The starting design is an 83-residue minibinder with three helices, set against a histidine phosphotransferase ChpT C-terminal domain-containing protein from Rhodobacterales. All structures and binding effects here are computed predictions, not experimental measurements.

Target sequence: MDEHKLQFSALVGARICHDLISPIGAINNGMELLSMSGAPQSPEIELIAQSVDAANARIRFFRIAYGATSTEQFLGRSEITSILRDFTKGSRLVLNWHPLEDVTRSEVQLVFLAIQCAEQALPYGGHVEIERLRGRWSLALSGERISLDQDLWDSLAGISEFKPEAYRETIPAHVQFLLLPMHARDLDRTPNYTQSETEVTLLV

Starting design: GDIEPFTPEEIETLKLNLAQDVEGSLPEMREFYRAVERGRRVVREAVRREGPTPEREELLENLAVLRDLFREFVEDLEEKARQ

The two are predicted to dock like this:
Amino acid sequence: MDEHKLQFSALVGARICHDLISPIGAINNGMELLSMSGAPQSPEIELIAQSVDAANARIRFFRIAYGATSTEQFLGRSEITSILRDFTKGSRLVLNWHPLEDVTRSEVQLVFLAIQCAEQALPYGGHVEIERLRGRWSLALSGERISLDQDLWDSLAGISEFKPEAYRETIPAHVQFLLLPMHARDLDRTPNYTQSETEVTLLV
Amino acid sequence: GDIEPFTPEEIETLKLNLAQDVEGSLPEMREFYRAVERGRRVVREAVRREGPTPEREELLENLAVLRDLFREFVEDLEEKARQ
């Protein structure tokens, strides 16, 4: 096992906890509203339902992004697009998965980590076009406002080293910038990117 | 929609990640479990009083899936905390 994977396992755990606080907290908000009204009402139940859906979507995504990997197990387009659709429900981020073929779990994991990198660059929403070209993955990011953290993205390409101390208070939110290049290396690839004012293309 | 079940390897990997900091993970997973179980009981009471709907049945199923998942994480972390 790669030493870096072991070193960052605690950060993955913290990321999982961090990302579930909001949707699980929203369940509590729905219950507080029910308490105040004295009886369950349709709007309060709907808030709980939306919060549960958000938590489930995050967990389905984590299963792939942070879970065990395999070059022998495959995921189909229907399952992949279902996970991604649920993952972005209610957000301004649109993910378009173009491949039609089944994809190994190790490849889907790589792309899911790349999607998390794309989220960092599109905090105000946008579009990510996901294609498989000649054995590589191309994620084309576009949006009204792209806000790319140069040091994080340069660390993907090995131009600079990821420096955890620079992100001390937000390091769980950036764990994908450690994991993506590690997993890409296991598949004999190095991520790289190109950037313009209106578009970023990530190759993995 | 259908939720694919977690494989044993997926669950063990997630448990390993959470267990790297039992003191940090355990309180969070306990709170998640408690919140989901409270939500499940509230929705179940609403179904008892007003009757089921497809949406409410789906919600109860999803809450049960989350409850079982967080219960498993809590149990694993509690076992590791005793060691």

The binder lies across a helical, largely nonpolar face of the target. On helix 1, N17 hydrogen-bonds to target S9, while L18 and Q20 cover target G13, S9 and A10. Helix 2 sets F32 against target C17, L20, I21 and I24, and its R38 hydrogen-bonds to target N28. On helix 3, L59, L63 and L66 gather around target V52, and F70 meets target L20 and I24. Near the binder's N-terminus, E10 forms salt bridges with target R63 and R105.

Each round applies its swaps to the parent, meaning the best design so far.

## Round 1: F32Q/L63W

F32Q/L63W appears strongly detrimental to predicted binding. On helix 2, the F32 ring covers target C17, L20, I21 and I24, whereas glutamine only grazes I21, I24 and G25. On helix 3, W63 keeps the leucine's contact with target V52 and adds I27 and I48. The binder shifts, and its F6 loses target R63.

A polar amide may suit the nonpolar patch poorly, or the bulky indole may push the helices out of place; the pair does not separate these causes. The starting design remains the parent.

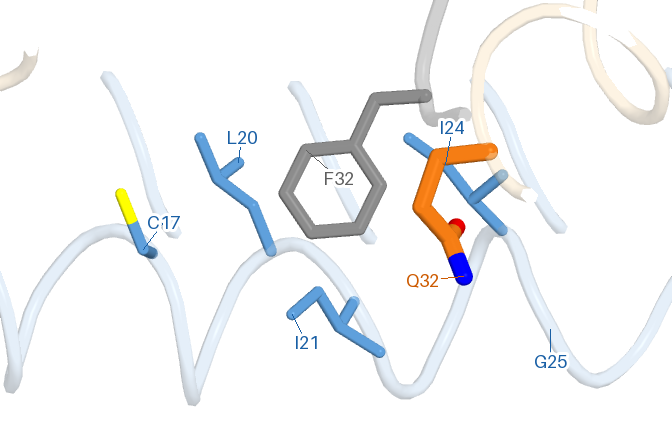
Binder F32Q beside target C17, L20, I21, I24 and G25, with the old side chain gray, the new one orange and target residues blue. The close-ups each come from a single predicted structure, whose polar contacts are dashed; the text follows the consensus of the predictions, so the two can differ.

## Round 2: P5D/A35Q

Against the target, the P5D/A35Q variant is predicted to perform far worse than the parent. Before the swaps, P5 in the N-terminal loop brushes target R63, and A35 on helix 2 sits just within reach of target I24, I27 and N28. The variant cannot be placed reliably, so its contacts are unknown. Glutamine may need more room than position 35 offers, and losing proline may slacken the loop. Neither swap is kept.

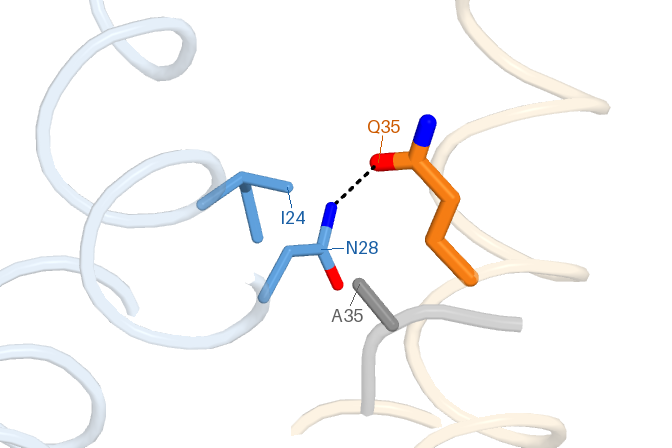
Binder A35Q with target I24 and N28.

## Round 3: E9V/R56K

The E9V/R56K variant is expected to bind the target about as well as the parent. E9 on helix 1 only skims target A68, as R56 on helix 3 does target S42, and neither replacement holds a lasting contact. Elsewhere, binder V43 gains target I45 and I48, while contacts with target L34, G67 and R105 fall away. Both swapped positions seem peripheral, and the parent stays.

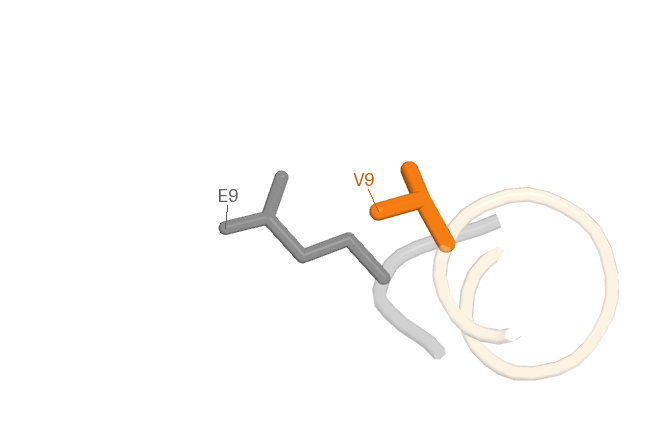
Binder E9V, with the old binder laid onto the new pose and no target residue near enough to draw.

## Round 4: N17Q/Q20L

Once N17Q/Q20L is introduced, the modelled interaction weakens sharply. In the parent's helix 1, N17 hydrogen-bonds to target S9 and rests on V12, while Q20 lies over target S9 and A10. No dependable bound arrangement emerges for the variant. An extra methylene could misplace the amide at position 17, and branched, nonpolar leucine could fit poorly beside the target serine. Both swaps are dropped.

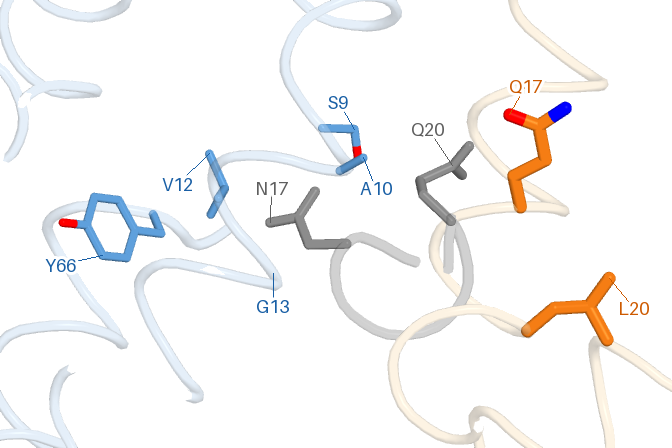
Binder N17Q/Q20L laid onto the parent's pose, near target S9, A10, V12, G13 and Y66.

## Round 5: Q20P/A35G

Carrying Q20P/A35G, the binder is predicted to attach much less firmly. The parent's Q20 contacts target S9 and A10, and its A35 lightly meets target I24, I27 and N28; where the variant sits is uncertain. Helix stability is a plausible cause, since proline lacks the backbone NH used in helical hydrogen bonding and glycine makes a helix more costly to order. The parent is unchanged.

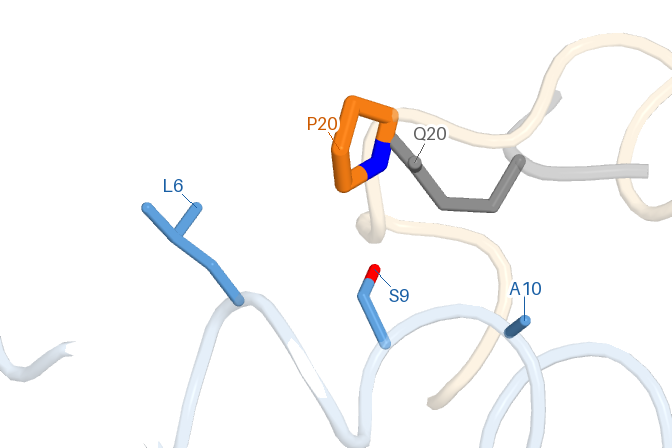
Binder Q20P laid onto the parent's pose, beside target L6, S9 and A10.

## Round 6: E4M/E28K

The computed grip of the E4M/E28K variant neither tightens nor loosens appreciably. In the loop, methionine removes a negative charge near target E79 and leans on target R63. On helix 2, K28 retains the glutamate's contact with target C17 and also reaches I21.

The tolerated charge reversal suggests that position 28 touches this patch mainly through its carbon chain. The contacts look favorable and do not explain the lack of gain. Neither swap carries forward.

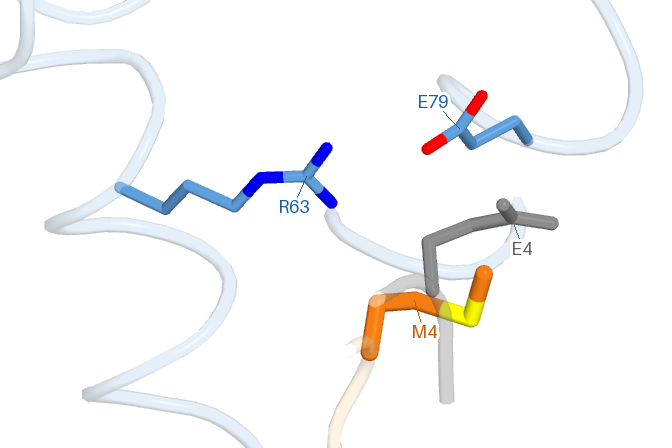
Binder E4M with target R63 and E79.

## Round 7: F32L/F70M

F32L/F70M appears highly detrimental to binding in the prediction. In the parent, F32 on helix 2 and F70 on helix 3 converge on target L20 and I24, with F32 also covering target C17 and I21. The variant has no trustworthy placement. Both replacements are nonpolar, so hydrophobic character alone seems insufficient. Shape, or packing between the binder's helices, may matter at either position. The parent stays.

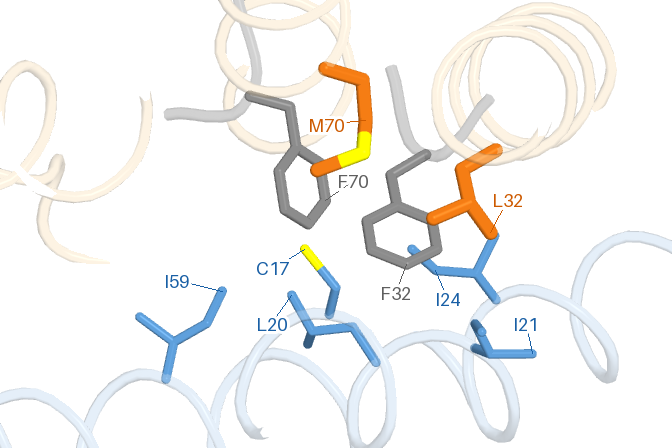
Binder F32L/F70M with target C17, L20, I21, I24 and I59.

## Round 8: A35T/G39V

The A35T/G39V variant performs far worse than the parent in predicted binding. A35 and G39 lie a turn apart on helix 2, the first just touching target I24, I27 and N28, the second target I27 and M31. The new contacts cannot be assigned with confidence. Small residues may let this helix approach closely, whereas beta-branched threonine and valine add bulk beside the backbone. Both swaps are set aside.

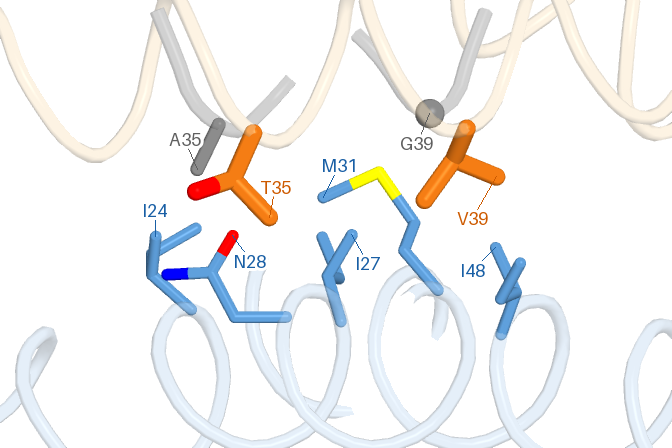
Binder A35T/G39V laid onto the parent's pose, facing target I24, I27, N28, M31 and I48.

## Round 9: N17T/F73L

The N17T/F73L variant is expected to bind the target better. Position 17 gives up its hydrogen bond to target S9 and its contact with V12. Threonine instead hydrogen-bonds to the backbone of target A10 and A14 and nestles against G13 and A14. Position 73 on helix 3 has no persistent target contact with either side chain.

Binder L14 and L16 gain target I16 and L6, respectively, and the G1 backbone bonds to target N56, though some packing on target R63 and R105 is lost. A shorter residue at 17 may seat helix 1 better, but an indirect effect of F73L is also possible. This variant becomes the parent.

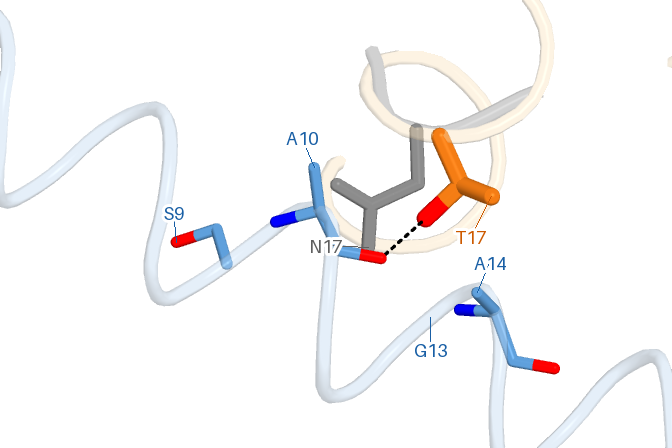
Binder N17T near target S9, A10, G13 and A14, with the old binder laid onto the new pose.

## Round 10: D2R/F32A

Once D2R/F32A is introduced, the predicted interaction strengthens. Loop position 2 only brushes target N56, whether it holds aspartate or arginine. F32 rests on target I21 and I24 in this parent, and alanine scarcely reaches them.

These contacts do not explain the gain. Removing the ring may let helix 2 settle more comfortably, or the changed loop charge may help. In this background at least, F32 is dispensable, which cautions against blaming its loss alone for rounds 1 and 7. Both swaps carry forward.

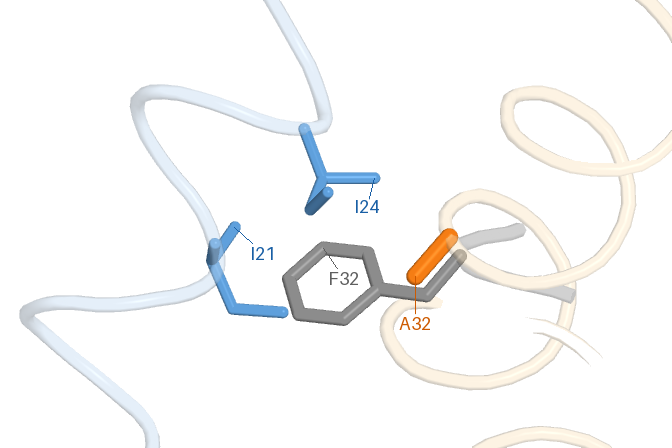
Binder F32A with target I21 and I24.

## Round 11: L14M/T17G

Carrying L14M/T17G, the binder is predicted to attach more firmly. On helix 1, L14 contacts target G13 and I16, while methionine lies against I16 and C17. Glycine at 17 gives up the threonine's hydrogen bonds and only skims target A10, G13 and A14. Meanwhile, binder L16 gains target S9 and A10, and binder Q20 gains A10.

Small residues on facing helices allow close approach, which may outweigh the lost bonds. Flexible methionine could also account for the gain. Both swaps enter the parent.

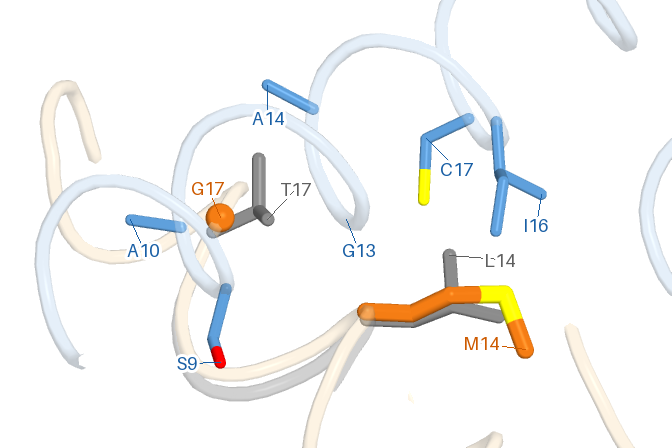
Binder T17G and L14M with target S9, A10, G13, A14, I16 and C17.

## Round 12: R2E/L59E

The modelled grip of the R2E/L59E variant stays about the same. Position 2 still grazes target N56. On helix 3, L59 covers target I48, A49 and V52, but glutamate keeps only A49, and binder V43 also loses target I48. The lost packing has no evident cost, so this end of helix 3 seems forgiving. The result also argues against a need for positive charge at position 2. The parent is retained.

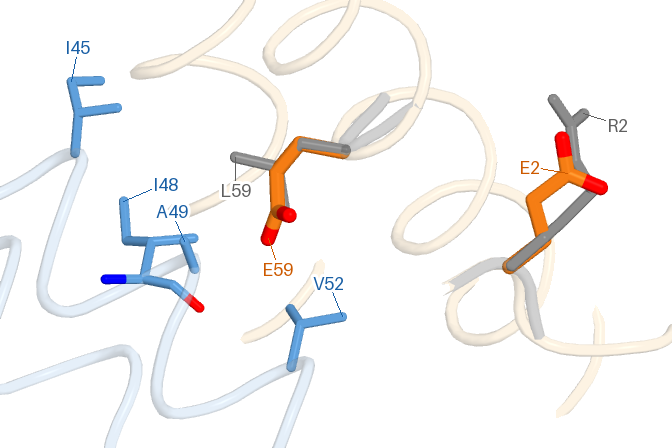
Binder L59E and R2E, with target I45, I48, A49 and V52.

## Round 13: V36K/V43E

V36K/V43E appears severely detrimental to computed binding. Both valines lie on helix 2, V36 against target I24 and V43 against target I45 and I48. The variant finds no convincing pose. Burying a charge against isoleucine means shedding water without a polar partner in return, a likely penalty at either site. Neither swap is kept.

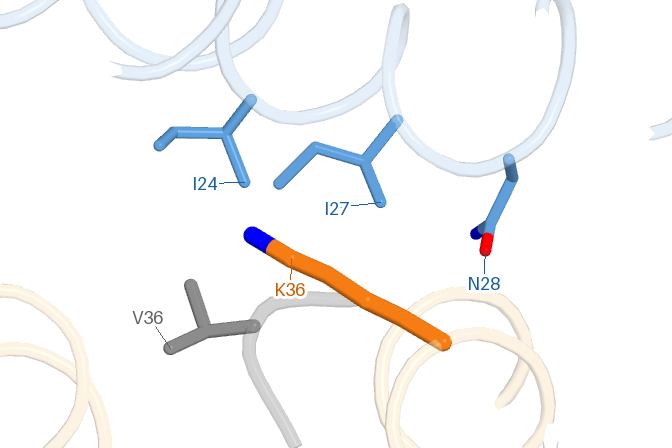
Binder V36K laid onto the parent's pose, near target I24, I27 and N28.

## Round 14: E10W/L16I

Against the target, the E10W/L16I variant is predicted to perform on par with the parent. On helix 1, W10 trades the salt bridge to target R63 for packing against R63 and I16. Isoleucine at binder position 16 keeps target S9 and A10 but loses L6. Binder T13 gains target S9, while the P5 backbone loses its hydrogen bond to target R63. New packing may roughly offset the losses, and the parent stays.

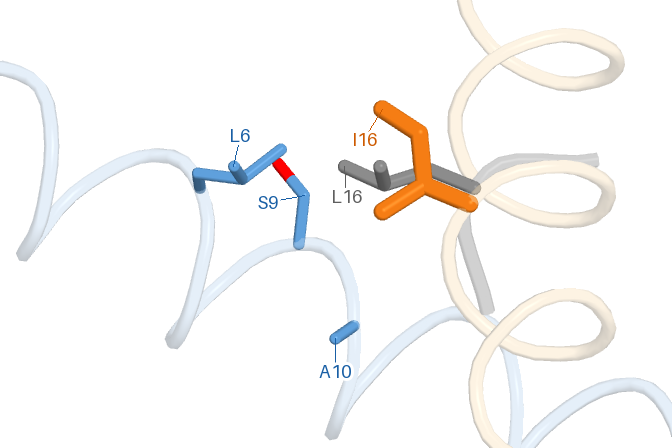
Binder L16I with target L6, S9 and A10.

## Round 15: I3K/G17S

The I3K/G17S variant is expected to bind far worse. In the parent, loop residue I3 rests on target N56, and G17 faces target A10, G13 and A14. The variant's placement is unresolved. Serine could crowd the closely set helices, although earlier parents accommodate larger residues there, so size alone is an incomplete explanation. Lysine might instead unsettle the loop. Both swaps are dropped.

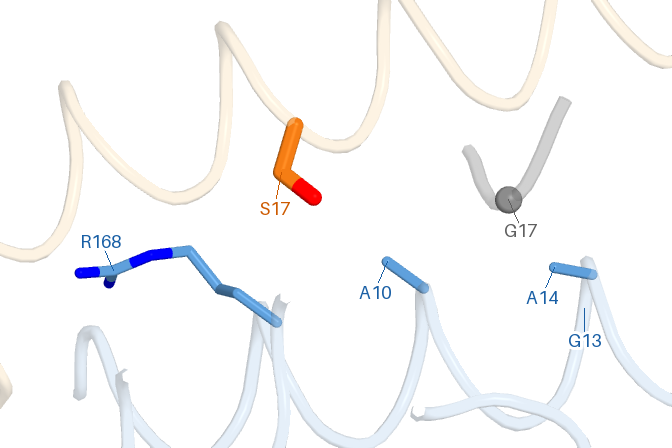
Binder G17S laid onto the parent's pose, with target A10, G13, A14 and R168.

## Round 16: E4R/E23A

With E4R/E23A introduced, the predicted interaction weakens greatly. The parent's E4 backbone hydrogen-bonds to target R63, while E23 on helix 2 has no stable target contact. No reliable contacts can be read for the variant. Methionine is tolerated at position 4 in round 6, so repulsion between the new arginine and target R63 seems likelier than a need for glutamate. E23A may also act within the binder. The parent is unchanged.

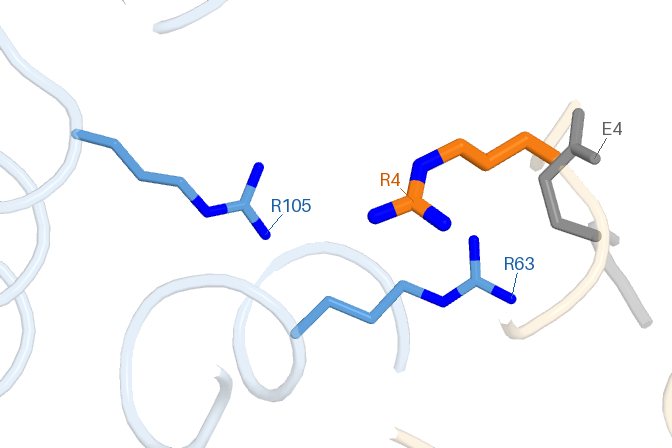
Binder E4R with target R63 and R105.

## Round 17: R38S/L63H

Carrying R38S/L63H, the binder is expected to attach with about equal firmness. On helix 2, serine loses the arginine's hydrogen bond to target N28 and only brushes M31. On helix 3, leucine's packing against target I48 and V52 gives way to faint histidine contacts with these and I27. Binder V43 and L59 also lose target I48, and binder L66 loses target V52. The thinner contacts do not account for the level result. Neither swap is adopted.

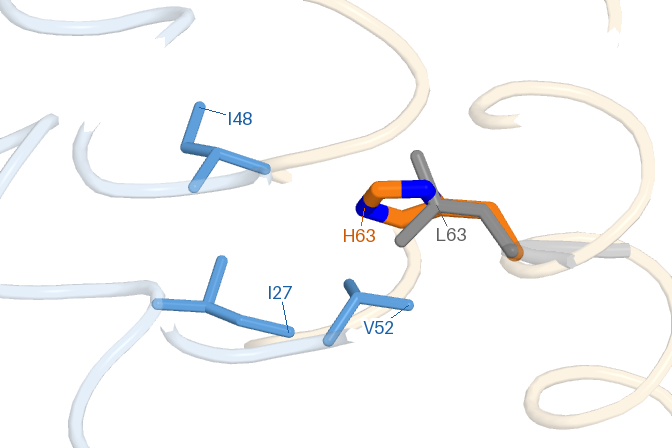
Binder L63H with target I27, I48 and V52.

## The best design and what the target favors

The best design is the round 11 variant, carrying D2R/L14M/N17G/F32A/F73L relative to the start. Its predicted binding is far better than the starting design's, and its interface is modelled with confidence.

Final sequence: GRIEPFTPEEIETMKLGLAQDVEGSLPEMREAYRAVERGRRVVREAVRREGPTPEREELLENLAVLRDLFRELVEDLEEKARQ

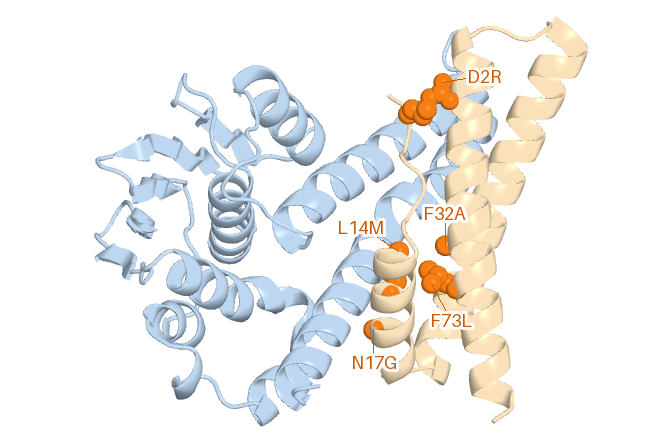
The whole final complex, with the target pale blue, the binder pale orange and side chains that differ from the start as orange spheres.

The predictions favor closely fitting helices, with small residues facing the target and nonpolar side chains around them. On helix 1, that means G17 opposite target A10, G13 and A14, with M14 on target I16 and C17 and an aliphatic residue at 16. On helix 2, it means small residues at 32, 35 and 39, with V36 on target I24 and V43 on target I45 and I48. Binder Q20 and F70 are worth retaining. Because every swap comes paired, these individual preferences remain inferences.

The binder's loop holds target N56 and R63 largely through backbone hydrogen bonds. Positions 2, 10, 28, 38, 59 and 63 accept quite different chemistry in the backgrounds tried, even when a salt bridge or hydrogen bond disappears. The predictions disfavor variants that put charge at 36 and 43, positive charge at 3 or 4, added bulk at 35 and 39, or proline within helix 1.